The target was a macro domain-containing protein from rosids.

Target sequence: MSLELLMTFYLFPLAIHRAAGPELLEACYKVPEVRPGIRCPTGEARITPGFKLPASHVIHTVGPIYNGDSNPAASLKSAYKNSLGVAKENNIKYIAFPAISCGVFGYPFEEAATVAISTVKEFADDLKEVHFVLFSDDIYNVWLNKAKELLQA

Starting minibinder sequence: MSKRSEFESRVYAFDEDGARELLKELRRENGKVRALVIDEDGRIYLFEVDDDDDLVLIAPIDV

The predicted pose of the binder on its target:
């Protein structure tokens, strides 16, 4: 896989990773392995400082590869829930999510939006604001429509 | 290729005044960016960073 294809593979995190400088990547590699070769199983989350980013912390998570996960909805819910749990443990009141698993991991946008928004509704009770940061009109329109559906009852 | 962690997604924690700077940095690196915001009362807001690096409310979403 070429470097350009790998960078496309990690669109959102890779771009902001450069702004953070090398310390963020180094901190990620210091996260202890829970099994040989695995620092963060699918659905789990870990926290680091934000370093040079305009963020106090970064919560690092792993969503499912949609077509390779036996229960991708449960894994995606776990990624959101555990990230919110880590935020709560660190007294974080403002959080910004990407569309977890919706890039090359192939999660269909409407299904992902359903899981993301319903999980935030259920587990973000200590948060003042939850942001979903979205990089294309297609996924933004799906998230907006789902948010209206689920939050406007 | 530089070293990469196994983490797939990054979730950003910020303070009350940090959203503008975070979205500006994300726009600089990724192009067009919008934020759909759900506040503690369940209200939905739509923001973007415009060409002047200002955080602009596009619409409050009626609930």
């Amino acid at each position: 896989m070429s470097l350009e294809l790998l960078m496309t593979f990690y669109l959102f995190p890779l771009a902001i990773h450069r702004a953070a400088g090398p310390e963020l990547l180094e901190a990620c590699y210091k996260v202890p392995e829970v099994r040989p070769g695995i620092r963060c199983p699918t659905g789990e989350a870990r926290i680091t400082p934000g370093f040079k980013l305009p963020a106090s912390h970064v919560i690092h998570t792993v969503g499912p590869i949609y077509n390779g996960d036996s229960n991708p909805a449960a894994s995606l819910k776990s990624a959101y829930k555990n990230s919110l749990g880590v935020a709560k443990e660190n007294n974080i009141k403002y959080i910004a999510f990407p569309a977890i698993s919706c890039g090359v991991f192939g999660y269909p946008f409407e299904e992902a939006a359903t899981v993301a928004i319903s999980t935030v509704k259920e587990f973000a009770d200590d948060l003042k604001e939850v942001h979903f940061v979205l990089f294309s009109d297609d996924i933004y329109n799906v998230w907006l429509n789902k948010a209206k559906e689920l939050l406007q009852a | 290729m530089s070293k990469r962690s196994e983490f797939e997604s990054r979730v950003y924690a910020f303070d009350e005044d940090g959203a503008r700077e975070l979205l500006k940095e994300l726009r600089r690196e990724n192009g067009k960016v919008r934020a759909l915001v759900i506040d503690e009362d369940g209200r939905i807001y739509l923001f973007e960073v415009d060409d002047d690096d200002d955080l602009v409310l596009i619409a409050p979403i009626d609930v």

All structures and effects on binding described here were computed rather than measured, and may not hold in an experiment.

## Mutant 1

Valine in place of Lys32 and tryptophan in place of Ile61, both in binder loops, were predicted to worsen binding. Lys32 had formed a salt bridge with target Asp137, whereas valine only grazed target Phe135. Ile61 had rested on target Leu144 and Lys148, but tryptophan made only glancing contacts. Either loss could have contributed, and the starting design remained the parent sequence.

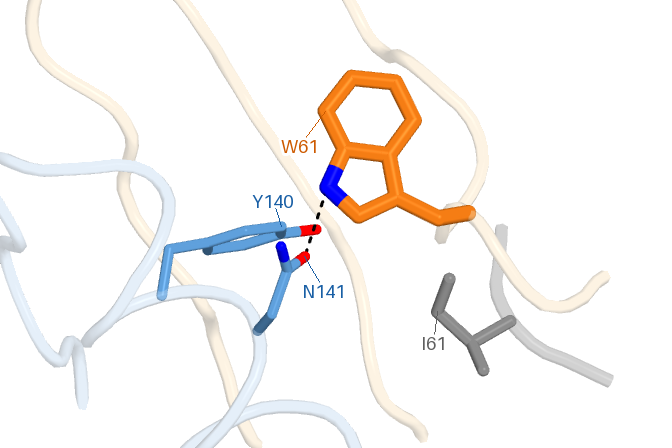
Tryptophan in place of binder Ile61 near target Tyr140 and Asn141, with the old binder overlaid on the new pose (old side chain gray, new orange, target residues blue). Throughout, dashed lines are the polar contacts of just the one model drawn; a bond that most other predictions lack is treated as absent in the text.

## Mutant 2

With tryptophan in place of Val11 in the binder's first strand and tyrosine in place of Arg34 in its second, predicted binding was far worse. No reliable model of the complex emerged. Val11 had fitted against target Ile59, Ile95 and Phe97, where tryptophan may have been too bulky, and tyrosine could not reproduce the salt bridge from Arg34 to target Asp137.

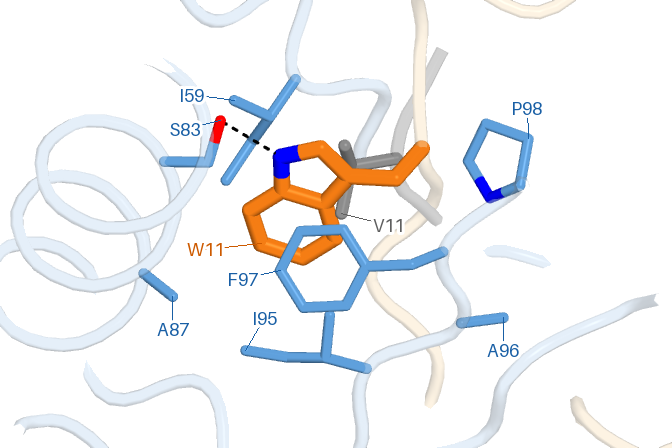
Tryptophan in place of binder Val11, with target Ile59, Ile95 and Phe97.

## Mutant 3

This mutant carried valine in place of both Glu16, in the binder's helix, and Ile44, in its third strand, and was predicted to bind far worse. Val16 still touched target Tyr94, while the shorter Val44 kept target Leu151 but lost Ala147. Binder Glu8 also lost its backbone pairing with target Thr61. These modest changes did not readily explain so large a decline.

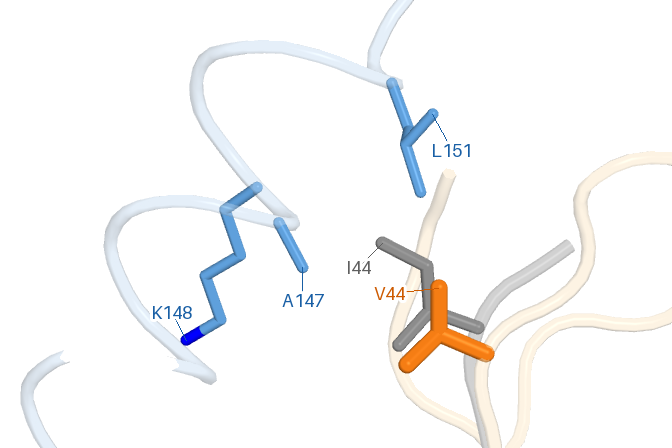
Valine in place of binder Ile44, with target Ala147, Lys148 and Leu151.

## Mutant 4

Tyrosine in place of binder Val11, as a single mutation, made predicted binding far worse. The complex again could not be modelled with confidence. A large aromatic residue at this strand position was therefore enough to disrupt the prediction, probably by crowding the hydrophobic site beside the backbone pairing with target Ile59.

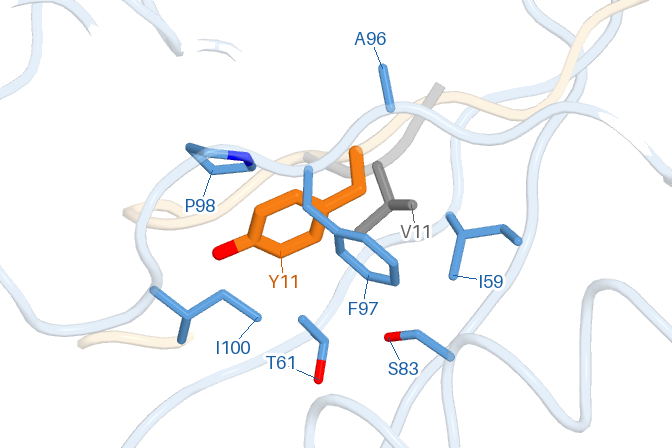
Tyrosine in place of binder Val11, with target Ile59, Thr61 and Phe97.

## Mutant 5

The binder was predicted to bind worse with aspartate in place of Glu6, in its opening loop, and glycine in place of Ala13, in its first strand. The shorter Asp6 kept a hydrogen bond to the backbone of target Arg39 but no longer reached target Ile38 or Cys40. Gly13 preserved the backbone bonds but lacked the methyl group that had met target His57 and Ile92. Reduced packing at either site may have been responsible.

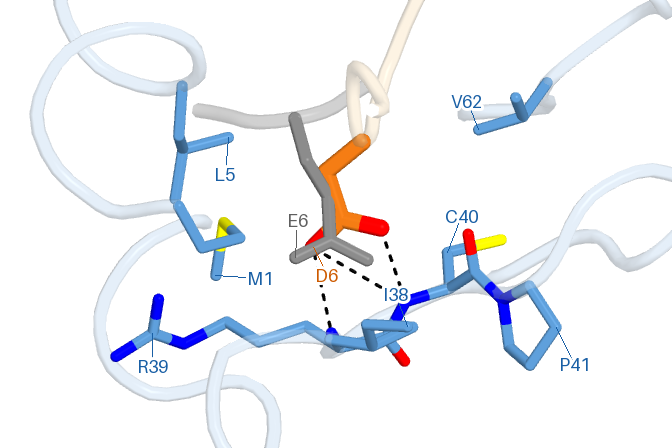
Aspartate in place of binder Glu6, with target Ile38, Arg39 and Cys40.

## Mutant 6

Arginine in place of binder Glu16, combined with alanine in place of Arg34, gave worse predicted binding. From the helix, Arg16 gained a salt bridge with target Glu129. Ala34 retained its backbone pairing with target Leu134 and contact with Tyr140 but lost the bridge to Asp137, and the binder's opening loop also shed contacts. The new charge pair apparently did not offset these losses.

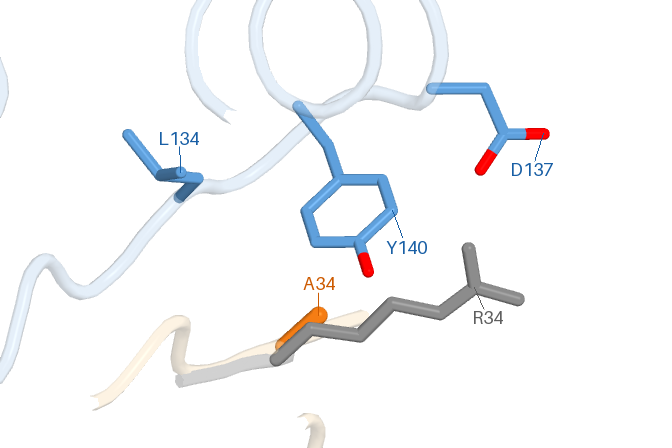
Alanine in place of binder Arg34, with target Leu134, Asp137 and Tyr140.

## Mutant 7

At the same binder positions, tyrosine in place of Glu16 and methionine in place of Arg34 were predicted to worsen binding. Tyr16 stayed against target Tyr94, but the binder shifted. Met34 paired with target Phe132 and occupied the hydrophobic patch previously held by binder Leu36, while Lys32 took over the pairing with target Leu134. This suggested that the second strand had slipped in register, perhaps drawn by the nonpolar methionine.

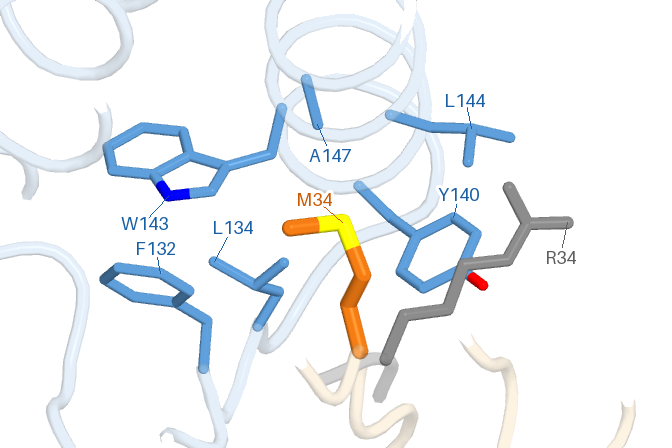
Methionine in place of binder Arg34 near target Phe132, Trp143 and Leu144, with the old binder overlaid on the new pose.

## Mutant 8

Valine in place of Met1 and tyrosine in place of Ser5, in the binder's opening loop, left predicted binding essentially unchanged. Position 1 had no lasting contact before or after, and Tyr5 gave up a backbone hydrogen bond to target Tyr29, which thus seemed dispensable. Neither mutation was retained.

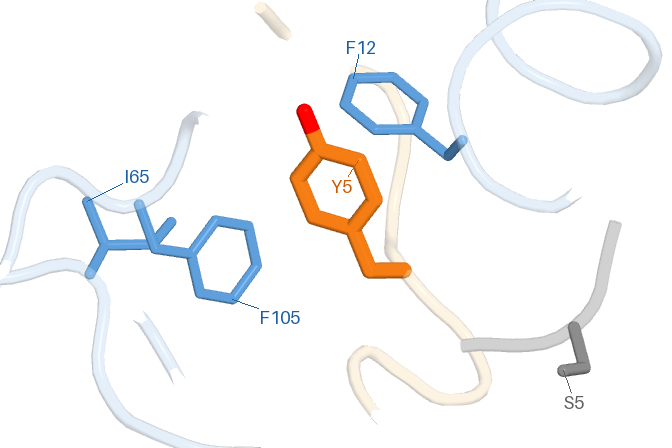
Tyrosine in place of binder Ser5, with target Phe12, Ile65 and Phe105 and the old binder overlaid on the new pose.

## Mutant 9

A mutant with threonine in place of Ala19, in the binder's helix, was predicted to bind worse. Threonine settled against target His131, which alanine had only brushed, but the opening loop lost hydrogen bonds to target Tyr29 and Arg39. The local contacts did not explain the decline, although the lower helix propensity of threonine may have played a part.

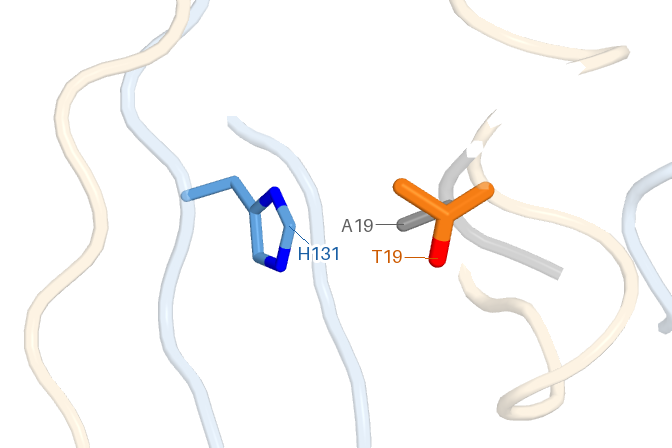
Threonine in place of binder Ala19, with target His131.

## Mutant 10

Isoleucine in place of Tyr12 and phenylalanine in place of Ile38, in the binder's first and second strands, led to worse predicted binding. Both retained their backbone pairing, and Phe38 additionally reached target Ile117. Ile12, however, kept target Ile16 and Val58 while losing Phe12, Leu53 and Ala55. The broad tyrosine ring probably covered this nonpolar surface better, though its contribution was not isolated.

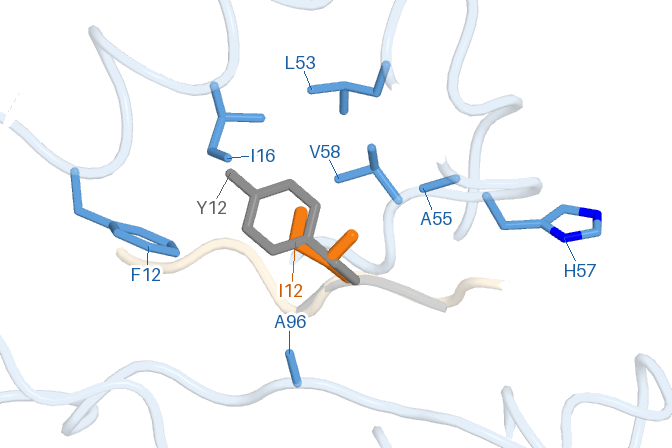
Isoleucine in place of binder Tyr12, with target Phe12, Ile16, Leu53, Ala55 and Val58.

## Mutant 11

With glutamate in place of binder Arg4 and methionine in place of Ile38, predicted binding was about the same. In the opening loop, Glu4 lost the backbone hydrogen bond to target Tyr29. In the second strand, Met38 kept its contacts with target Val130 and Leu151 and exchanged Phe132 for Val120, apparently an even hydrophobic trade. The parent sequence was kept.

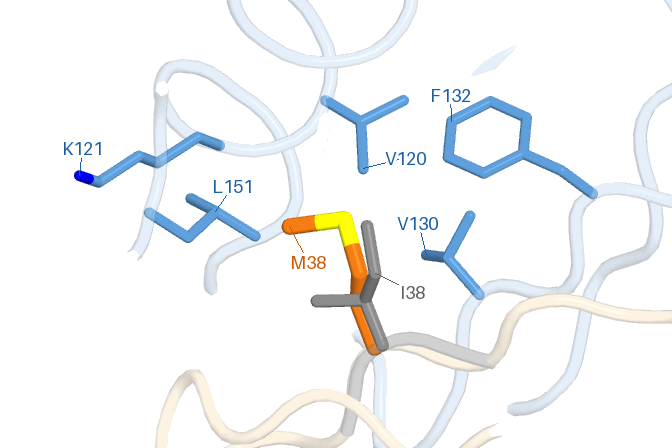
Methionine in place of binder Ile38, with target Val120, Phe132 and Leu151.

## Mutant 12

Valine in place of binder Glu6 and alanine in place of Asp39 were predicted to make binding worse. Position 39, in the second strand, remained at the fringe of target Lys128 and Glu129. The loop changed more, since valine could not form glutamate's side-chain hydrogen bonds to the backbone of target Arg39 and Cys40, and it disengaged. That loss was a plausible cause, but an effect of Ala39 could not be excluded.

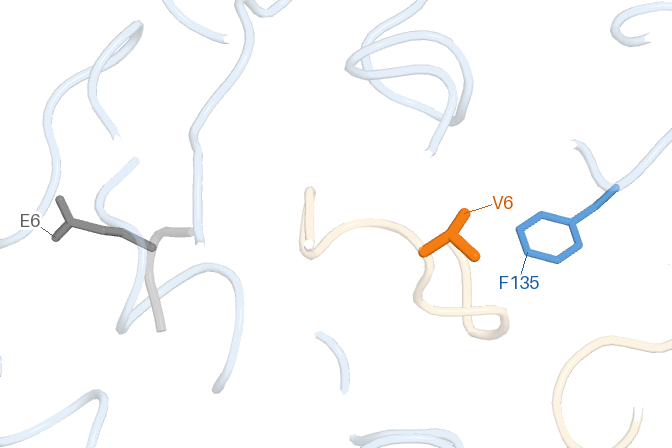
Valine in place of binder Glu6, with target Phe135 and the old binder overlaid on the new pose.

## Mutant 13

Methionine in place of Val11 and isoleucine in place of Tyr12, neighbours in the binder's first strand, produced a mutant predicted to bind worse. Backbone pairing survived, and the flexible Met11 reached target Thr61 and Ser83 while leaving Ile95. Ile12 lost target Leu53, Ala55 and Val58. As in mutant 10, the missing ring offered a possible, unconfirmed explanation.

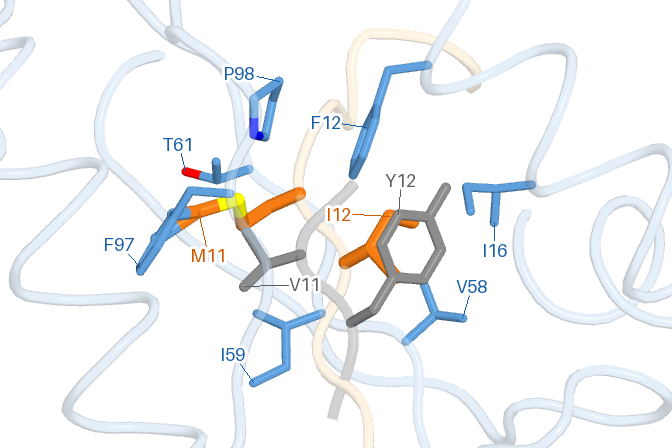
Methionine and isoleucine in place of binder Val11 and Tyr12, with target Phe12, Ile16, Ile59 and Phe97.

## Mutant 14

Lysine in place of binder Glu16, together with tryptophan in place of Ile61, gave better predicted binding, and this mutant became the parent sequence. Lys16 remained against target Tyr94, while Trp61 lost the loop's hold on target Leu144 and Lys148. Elsewhere, binder Arg10 and Ile44 reached target Ile16 and Gln152, respectively, and the opening loop lost contacts.

These changes did not clearly explain the gain. A positive charge near target Glu129 may have helped, although no salt bridge appeared here and Arg16 had not been enough in mutant 6. Neither mutation was tested alone.

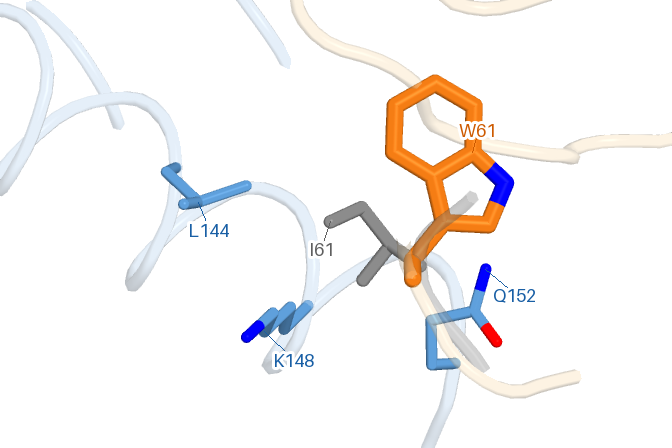
Tryptophan in place of binder Ile61, with target Leu144, Lys148 and Gln152.

## Mutant 15

Tyrosine in place of Asn30, at the end of the binder's helix, worsened predicted binding relative to the new parent sequence. Both side chains lay against target Phe135, so the ring found no new partner, and the contacts left the decline unexplained.

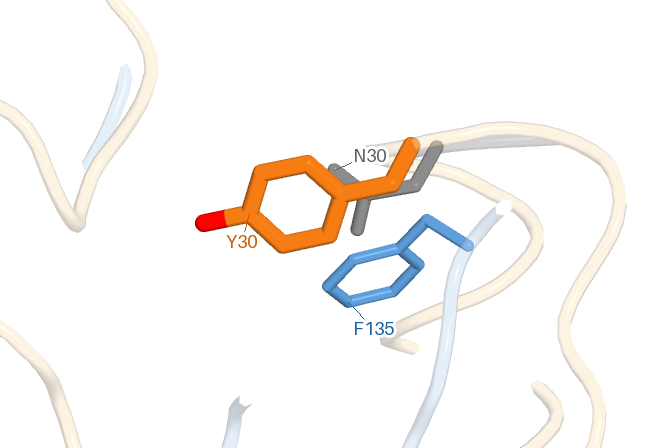
Tyrosine in place of binder Asn30, with target Phe135.

## Mutant 16

With alanine in place of Val33, in the loop before the second strand, the binder was predicted to bind better, and the mutation joined the parent sequence. Alanine still touched target Phe135. Further away, binder Lys16 formed a salt bridge with target Glu129, Arg10 hydrogen-bonded to target His17, and Leu22 met target Pro54. The smaller side chain may have let the binder seat more closely.

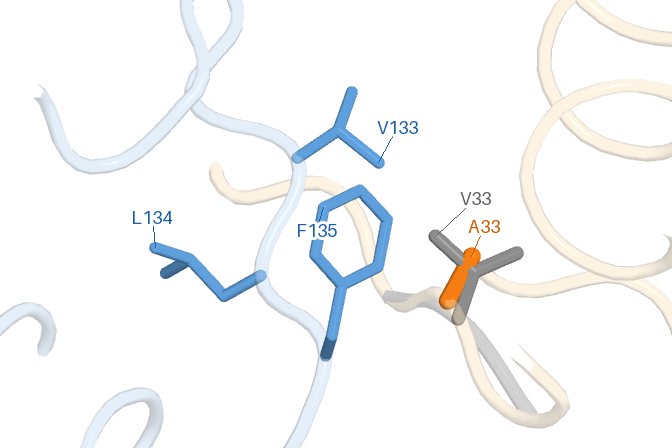
Alanine in place of binder Val33, with target Val133, Leu134 and Phe135.

## Mutant 17

Tyrosine in place of Arg10, in the binder's first strand, and glutamate in place of Ala59, in its last loop, were predicted to make binding far worse. Tyr10 kept a hydrogen bond to target His17 and added contacts with Pro13, Ile16 and His60, while position 59 still had no persistent partner. Binder Phe7 moved off target Phe105 onto other residues, Glu8 lost target His60, and Tyr12 lost target Val58. The ring may have displaced its neighbours, though Glu59 could also have contributed.

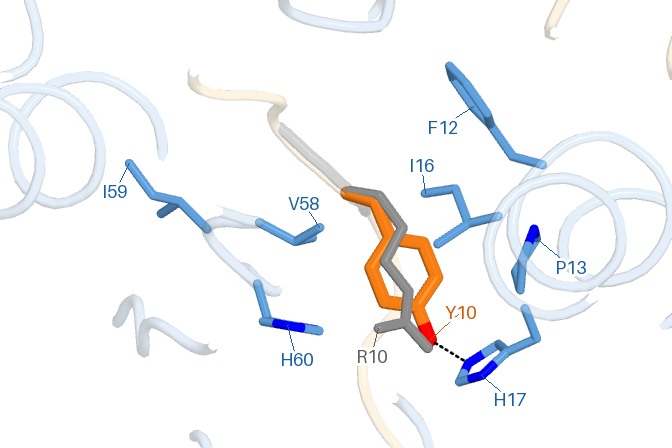
Tyrosine in place of binder Arg10, with target Pro13, Ile16, His17, Val58 and His60.

## The final design and the target's preferences

The best design was mutant 16, which carried lysine in place of Glu16, alanine in place of Val33 and tryptophan in place of Ile61. It was predicted to bind far better than the starting design, and its interface was modelled with confidence.

Final sequence: MSKRSEFESRVYAFDKDGARELLKELRRENGKARALVIDEDGRIYLFEVDDDDDLVLIAPWDV

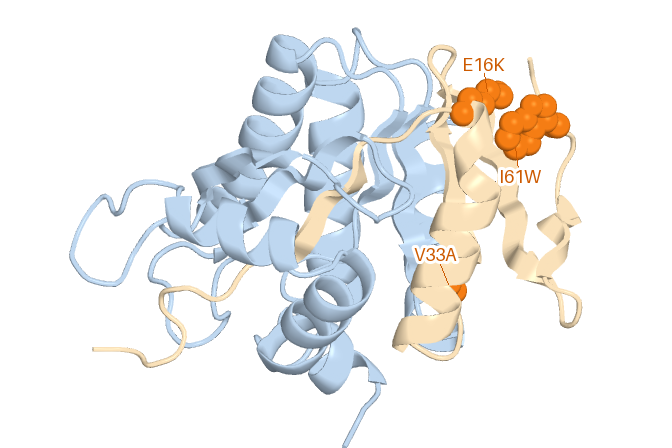
The final complex, with the target pale blue, the binder pale orange and the side chains that differ from the start as orange spheres.

The predictions favored a binder held by backbone pairing along two strands. Binder Ser9 and Val11 to Phe14 paired with target residues in the Ser56 to Thr61 and Tyr94 to Ala96 segments, while binder Arg34, Leu36, Ile38 and Glu40 paired with target Leu134, Phe132, Val130 and Lys128. Nonpolar packing accompanied these bonds. The favored binder had a compact valine at 11, aromatic rings at 12 and 14, alanine at 13, and aliphatic residues at 36, 38 and 44 against the target helix bearing Ala147 and Leu151. Methionine appeared tolerable at 38.

Around this core, a small side chain at binder position 33 was the only improvement isolated by a single mutation. The predictions also favored designs with lysines at 16 and 32, facing target Glu129 and Asp137, and arginines at 10 and 34, although that evidence came from paired mutations.

The clearest feature to avoid was a large aromatic residue at binder position 11, followed by threonine at 19 and tyrosine at 30. Paired mutants that replaced Glu6 or Tyr12, or shortened Ile44, were also predicted to bind worse, whereas those altering positions 1, 4 and 5 made little difference. Overall, the predictions favored side chains that preserved the fit of the paired strands over those that merely added local contacts.